Mutating a minibinder against a helix-turn-helix protein

A tryptophan on one of the target's helices was the landmark of this site, with a proline-containing loop on one side and a run of hydrophobic helical residues on the other. The target was a helix-turn-helix protein from Pseudomonadota, possibly a single domain of it, and the binder was a 64-residue minibinder. Nothing here rests on a binding measurement; every structure and every effect is a prediction.

Target sequence: MVTPPHREGGQVQFIDRRVPHRSTDSRINTLLDYLQQHVPESHDFDALAQQVSMSRRTLTRHFQKSTGMSIGEWISSERIRRSQELLETTDRSVERVSEQVGFQSAITFRQAFRQKPGVSPFEWRKTFRGAVNALLHAISDRAVARRRRWLQSPSAWRVK

Starting binder: MKEVTELRIRAEHGYSPETGRPIYSLIAEFLLDGRPERVRVSSPEPGDALVPAFVEAVKEKIDQ

The predicted pose of the binder on its target:
């Protein structure tokens, strides 16, 4: 809400923040939309810059300013986030998960995963499923199971 | 008795800006008698203590 370009409280805000050069903002948003749909793929950053009509240097600077991270960090972070969903919602092996989200190897995936949570992908899956099971047991008499039938059919339960 | 529907559970990880240590969070989002509720429990250690704390926090929300 706030990263507003203006100050709260009615004081004169920094002047109505113009959308910085629209093509620049629009091009970063276009790139983000593209990356969201192509996260598992290998990316050439010079090609990405060309795709949005920027120099490599301009792209690097504006991407960092807009997202707070480098393009490589953003892609890796998104791959990790998607891997967490797969670890939580599927029984796929860690190797398959790493492949599906676009890591070059399971070793690289485990290294990237460990940097953030400090636990392995396997431990993450185990902890999450334990939490789901424990919560479902604790509230089963309050949950309206008939709506989802999840207490009577484990495969019908979905965790987001 | 209040009913819980549309329960979604997710997890997040990050680092504390104050301590630099890992932060692990479990989040439950649900409708409590149709009203949206969210419960977040965080810990520097993902493990046996995080899950019980999470369950208790959700139970407290439901019972209040």
């Amino acid at each position: 809400m706030v990263t507003p370009p203006h100050r709260e409280g009615g004081q004169v805000q920094f002047i109505d923040r113009r959308v910085p050069h629209r093509s620049t903002d629009s091009r970063i948003n276009t790139l983000l939309d593209y990356l969201q749909q192509h996260v598992p793929e290998s990316h050439d950053f010079d090609a990405l810059a060309q795709q949005v009509s920027m120099s490599r240097r301009t792209l690097t600077r504006h991407f960092q300013k807009s997202t707070g991270m480098s393009i490589g960090e953003w892609i890796s972070s998104e791959r990790i986030r998607r891997s967490q969903e797969l670890l939580e919602t599927t029984d796929r092996s860690v190797e398959r998960v790493s492949e599906q989200v676009g890591f070059q190897s399971a070793i690289t995936f485990r290294q990237a995963f460990r940097q953030k949570p400090g636990v392995s992908p396997f431990e993450w899956r185990k902890t999450f499923r334990g939490a789901v099971n424990a919560l479902l047991h604790a509230i089963s008499d309050r949950a309206v199971a008939r709506r989802r039938r999840w207490l009577q059919s484990p495969s019908a339960w979905r965790v987001k | 008795m209040k009913e819980v529907t549309e329960l979604r559970i997710r997890a997040e990880h990050g680092y504390s800006p104050e301590t630099g240590r890992p932060i692990y969070s479990l989040i439950a989002e649900f409708l409590l008698d149709g009203r949206p509720e969210r419960v977040r429990v965080s810990s520097p250690e993902p493990g046996d203590a995080l899950v019980p704390a999470f369950v208790e926090a959700v139970k407290e929300k439901i019972d209040q």

In the starting model, the binder's A11 and Y24 lay against that tryptophan, W124. Its first strand ran along the target's F128, V132 and L135, while its helix covered A131, A134, L135 and I139 and ended in a salt bridge from D63 to the target's R142. Each mutant was compared with the parent, meaning the best design up to that point.

1. H13F, in the binder's first strand, was predicted to be beneficial. The histidine had hydrogen-bonded to the target's Q84, whereas the phenylalanine packed against the target's K116 and P117. A proline ring and the aliphatic stem of a lysine make good partners for an aromatic face, which probably outweighed the lost bond. The pose also shifted: binder L7 gained packing and a backbone hydrogen bond with the target's V159, while binder R8 came near the like charge of target R158. This mutant became the parent.

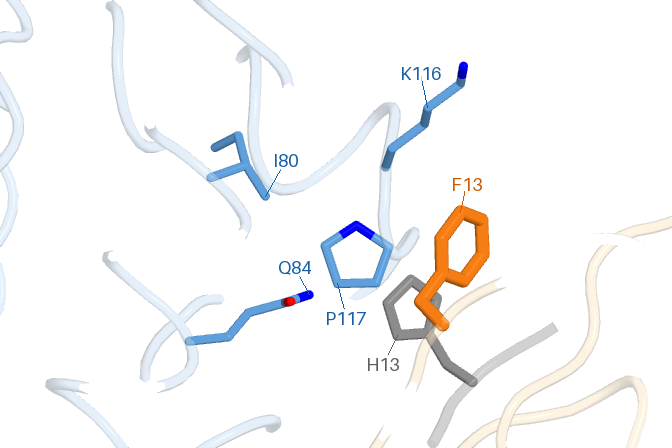
H13F near the target's Q84, K116 and P117, with the old side chain in gray, the new one in orange and target residues in blue. In every panel, a dashed line is a polar contact in that particular model; the description keeps to bonds found in a majority of the models.

2. L7P with E12D, both in the first strand, was predicted to be deleterious. L7 had packed on the target's L135 and V159 and bonded to the V159 backbone; the proline touched the target's W150 instead. Position 12 only grazed the target with either acid. Binder I9 also lost target F128, and binder V55 lost target L135. Proline has no amide hydrogen and suits strands poorly, so it was the likelier culprit, although the mutations were not separated.

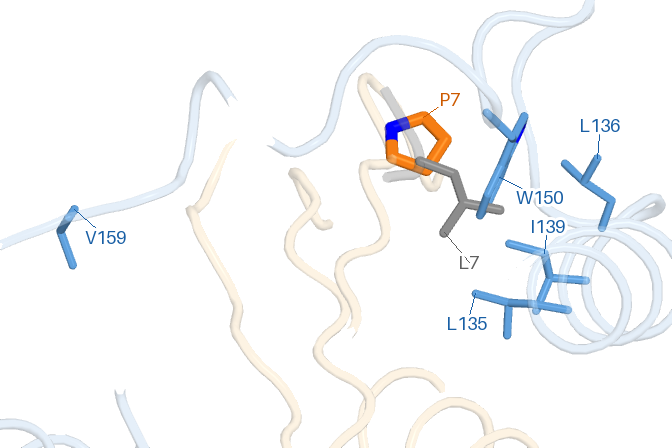
L7P, shown with the target's L135, W150 and V159.

3. For E6D, the predicted effect was neutral. The binder's glutamate had only brushed the target's V159, and the aspartate made a backbone hydrogen bond to it. Such a bond needs no particular side chain, and it brought no evident advantage. The parent was retained.

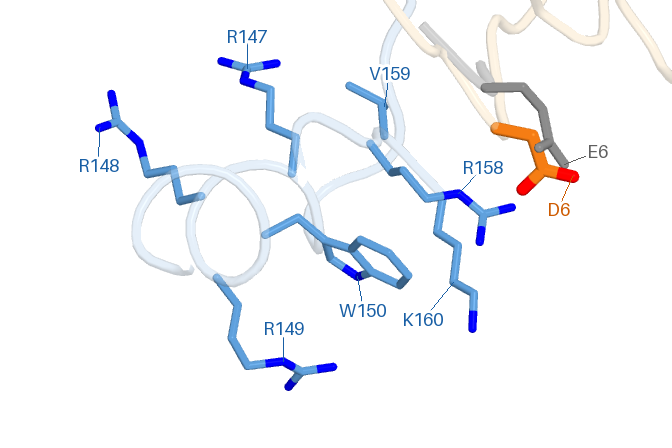
E6D beside the target's R158, V159 and K160.

4. Combining E6D with F13V was also predicted to be neutral. This time D6 made no lasting contact, and binder L7 stopped packing on target V159. The valine gave up the target's K116 but kept P117 and reached W124. Since E6D alone had changed little, position 13 apparently tolerated a smaller hydrophobic residue that still met the proline. Neither mutation was kept.

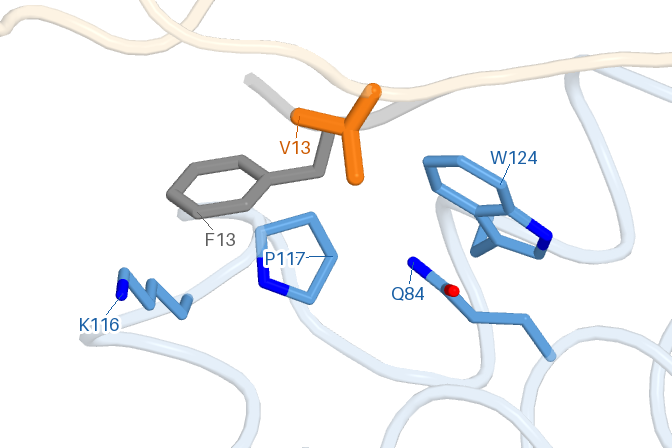
F13V among the target's K116, P117 and W124.

5. The pair L7F and Y15F was predicted to be strongly deleterious. No reliable binding mode emerged, so there were no new contacts to read. In the parent, L7 had lain against the target's L135 and V159, while Y15 had packed on target R17 and hydrogen-bonded to K116. A bulkier ring at 7 may have crowded the interface, and removing the hydroxyl at 15 may have cost that bond; either or both could have been responsible.

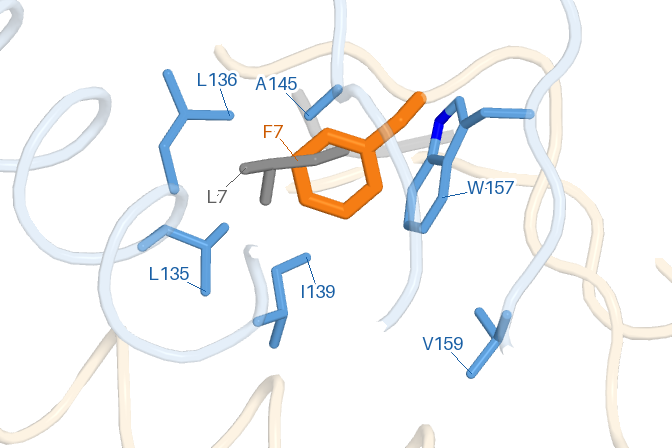
L7F, with the target's L135, I139, W157 and V159.

6. A deleterious effect was predicted for V4E. The valine, early in the first strand, had packed on the target's R142 and shared a backbone hydrogen bond with it. The glutamate formed no stable contact, even though it might have been expected to pair with arginine. The binder moved, its L7 lost both interactions with target V159, and its K59 approached the like charge of R142. This position seemed to want nonpolar packing more than a complementary charge.

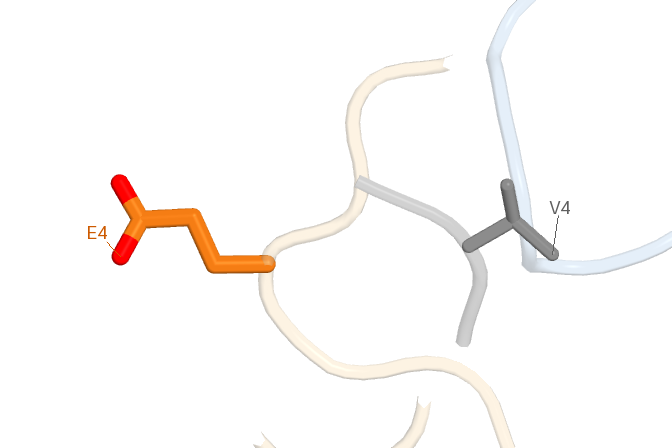
V4E, with the old binder superimposed on the new pose and no target residue near enough to draw.

7. F13L was predicted to be deleterious. The leucine left the target's K116 and P117 and settled against Q84, a polar residue to which it could offer no side-chain hydrogen bond. Hydrophobicity alone was evidently insufficient at this position. Phenylalanine and valine had both reached P117, while histidine and leucine had not, suggesting that this was the contact that mattered.

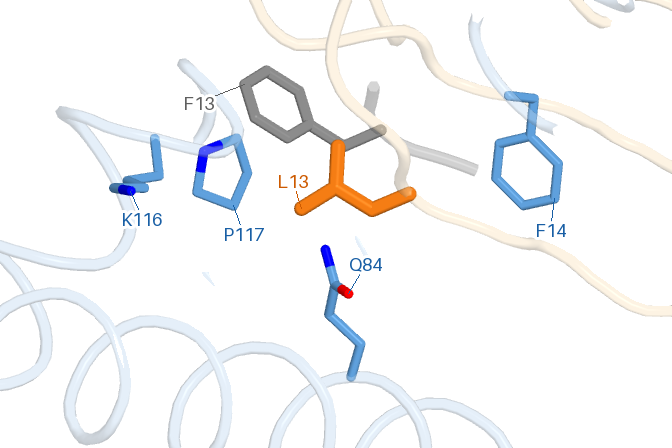
F13L, shown with the target's Q84, K116 and P117.

8. V4I came out neutral in the predictions and was not adopted. The isoleucine lost the backbone bond to the target's R142, but still packed on that residue and added I139. The like-charge approach of binder R8 to target R158 also disappeared. Set beside V4E, this suggested that a branched hydrophobic side chain served position 4 even without the hydrogen bond.

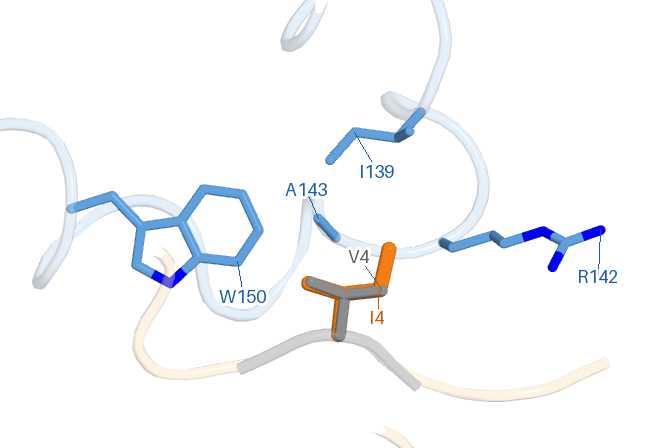
V4I near the target's I139 and R142, with the old binder overlaid on the new pose.

9. Together, L7N and F54M were predicted to be deleterious. The asparagine exchanged the target's L135 and V159 for W150, while the methionine, in the binder's helix, kept target L135 but lost A131. In the shifted pose, the binder's first two residues gained contacts around target A143 and V144, but its V4 lost the backbone bond to R142 and its I9 came away from V132 and L135. Thinner coverage of the hydrophobic helix was a plausible cause, though it could not be assigned to one mutation.

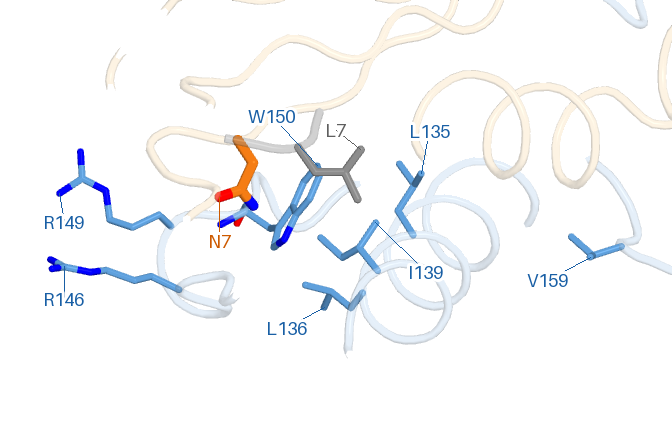
L7N, with the target's L135, W150 and V159.

10. The prediction for V51I, in the binder's helix, was neutral. The longer side chain kept the target's A131 and added G130, but the pose shifted and binder L7 lost its packing and backbone bond with V159. The gain and loss may have cancelled, or the V159 contacts may simply have been dispensable. The parent stayed in place.

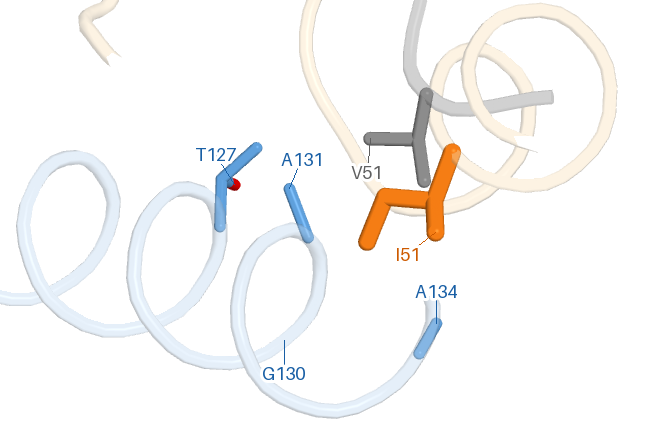
V51I facing the target's T127, G130, A131 and A134.

11. V58Y, further along that helix, was predicted to be deleterious. The valine had rested on the target's L135, and the tyrosine touched both L135 and I139. However, the binder shifted, losing the backbone bond from its V4 to target R142 and both interactions of its L7 with V159. The ring was probably too large to fit without displacing the first strand.

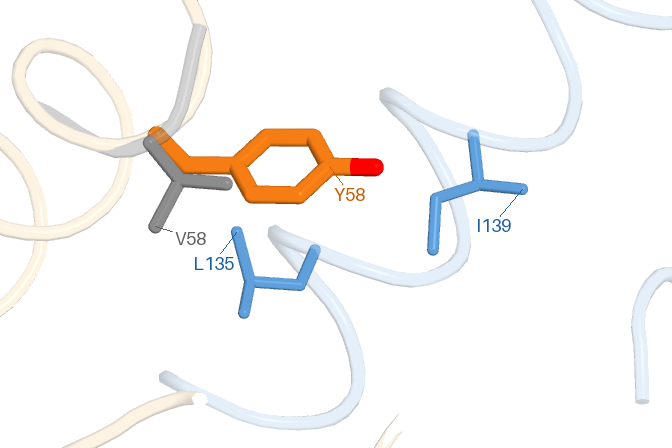
V58Y against the target's L135 and I139, with the old binder superimposed on the new pose.

12. E6Q was predicted to be neutral and was not carried forward. The glutamate's marginal contact with target V159 gave way to no persistent contact at all. With aspartate and glutamine both tolerated, neither length nor charge appeared to matter much here.

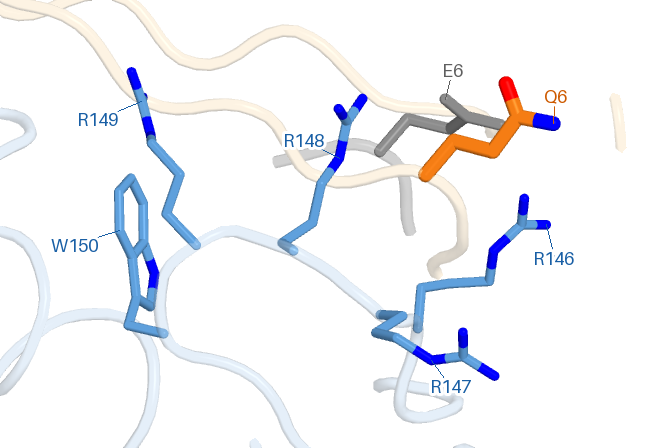
E6Q near the target's R146, R147, R148, R149 and W150.

13. For A28Y with E37N, the predicted outcome was deleterious. In the binder's second strand, the alanine had scarcely reached the target's L135, and the tyrosine packed on it. Position 37, in the third strand, stayed clear of the target both before and after. The pose changed, and binder L7 lost L135 as well as both interactions with V159. The tyrosine may have competed for space the leucine already filled, although an effect of E37N could not be excluded.

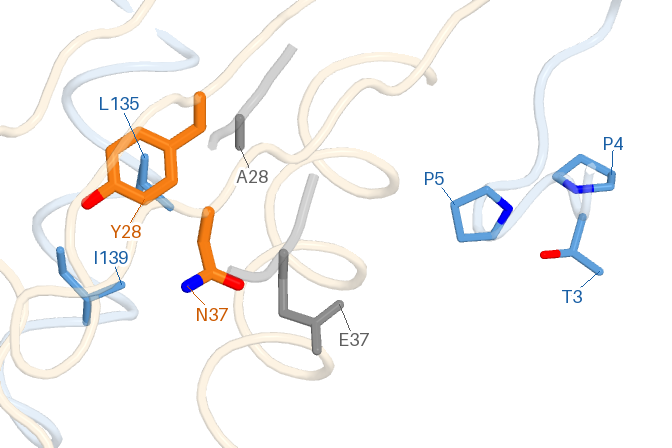
A28Y and E37N, shown with the target's T3, P4, P5, L135 and I139.

14. Y24D with V41E was predicted to be severely deleterious, and the complex could no longer be modelled with confidence. In the parent, Y24 on the second strand had packed on the target's P117 and W124 and hydrogen-bonded to the P117 backbone; V41 on the third had only skimmed target H6. A short carboxylate is a poor substitute for a ring on such a nonpolar patch, but a charge at 41 could also have disturbed the binder's own sheet.

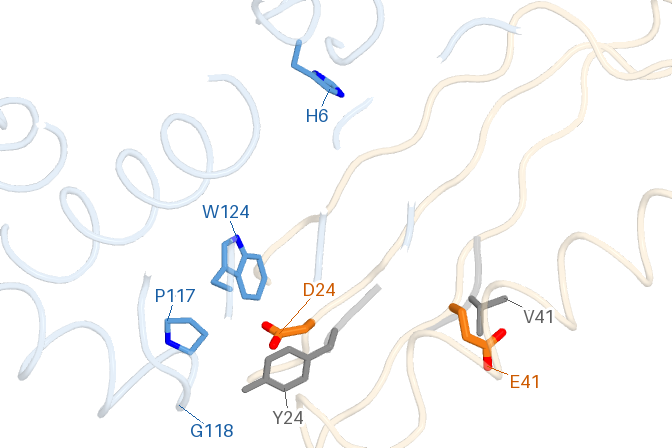
Y24D and V41E, with the target's H6, P117, G118 and W124.

15. G14D together with P46F was predicted to be strongly beneficial. In the first strand, the glycine had grazed the target's I15, and the aspartate was only loosely in touch with I15 and R17. In a binder loop, the proline had contacted target V119 alone, whereas the phenylalanine packed on V119, W124 and T127. The broader packing around the tryptophan was the more persuasive explanation, but neither mutation was tested alone, and an acid near R17 may have helped. Both passed into the new parent.

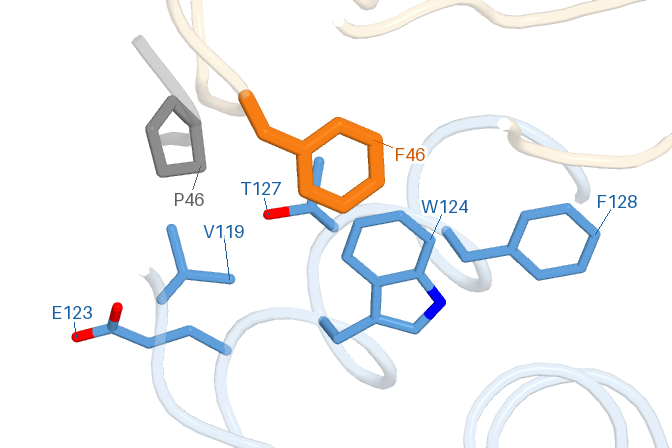
P46F beside the target's V119, W124 and T127.

16. Against this parent, Y24H was predicted to be deleterious. The histidine preserved the packing and hydrogen bond with the target's P117 but no longer reached W124. The pose shifted, and binder F46 picked up target F128 without making good the loss. This suggested that the tyrosine's larger ring, bridging proline and tryptophan, contributed something the hydrogen bond alone could not.

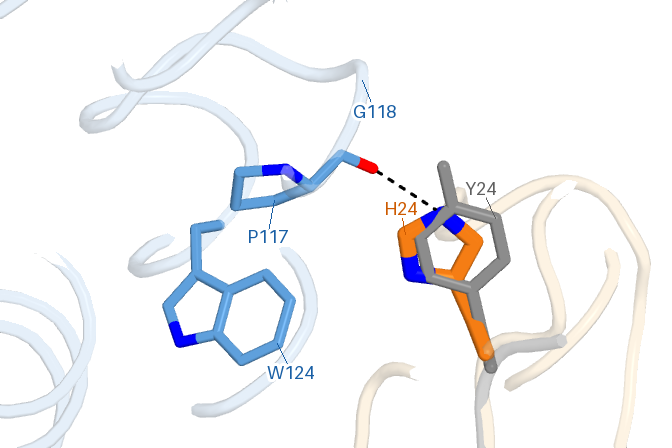
Y24H, shown with the target's P117, G118 and W124.

17. A large deleterious effect was predicted for S42G with L50P. Neither position made lasting contact with the target before or after, so direct contacts did not explain the result, although the pose moved. Glycine in the third strand and proline in the helix could each have destabilized the scaffold that presented the binding residues.

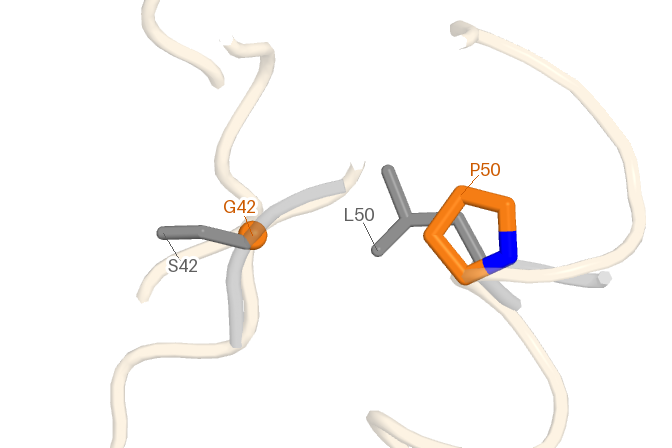
S42G and L50P, with the old binder overlaid on the new pose and no target residue within drawing range.

The best design overall was mutant 15, carrying H13F, G14D and P46F. It was predicted to be a large improvement on the start, with a confidently modelled interface.

Final binder: MKEVTELRIRAEFDYSPETGRPIYSLIAEFLLDGRPERVRVSSPEFGDALVPAFVEAVKEKIDQ

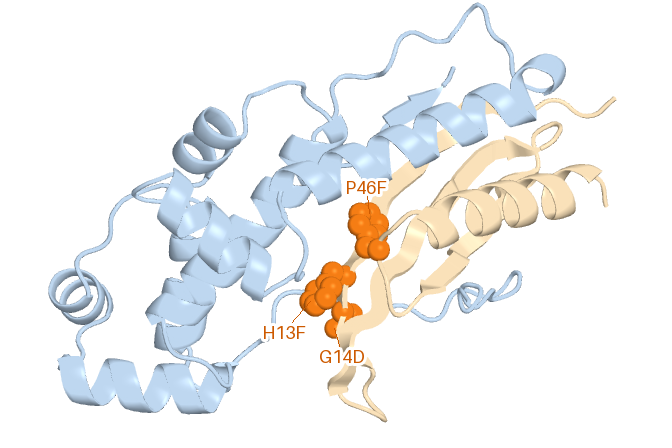
The whole final complex, with the target in pale blue, the binder in pale orange and the H13F, G14D and P46F side chains as orange spheres.

The predictions favored aromatic coverage of the target's loop and tryptophan: binder F13 on K116 and P117, Y24 spanning P117 and W124 while bonding to the loop backbone, and F46 on V119, W124 and T127. Valine appeared tolerable at 13, but leucine there and histidine at 24 were disfavored. The accompanying D14 was of uncertain value.

Along the target's helix from F128 to I139, the models favored retaining the hydrophobic surface formed by binder L7, I9, L26, V51, F54, V55, V58 and I62. Beside the target's R142, they favored a branched nonpolar residue at position 4, with D63 supplying a salt bridge that was never varied. Position 6 accepted each polar residue tried. The changes to avoid, on these predictions, were an acid at 4, extra aromatic bulk around target L135 and, judging from paired mutations, replacement of L7 or glycine and proline substitutions within the binder's strands and helix.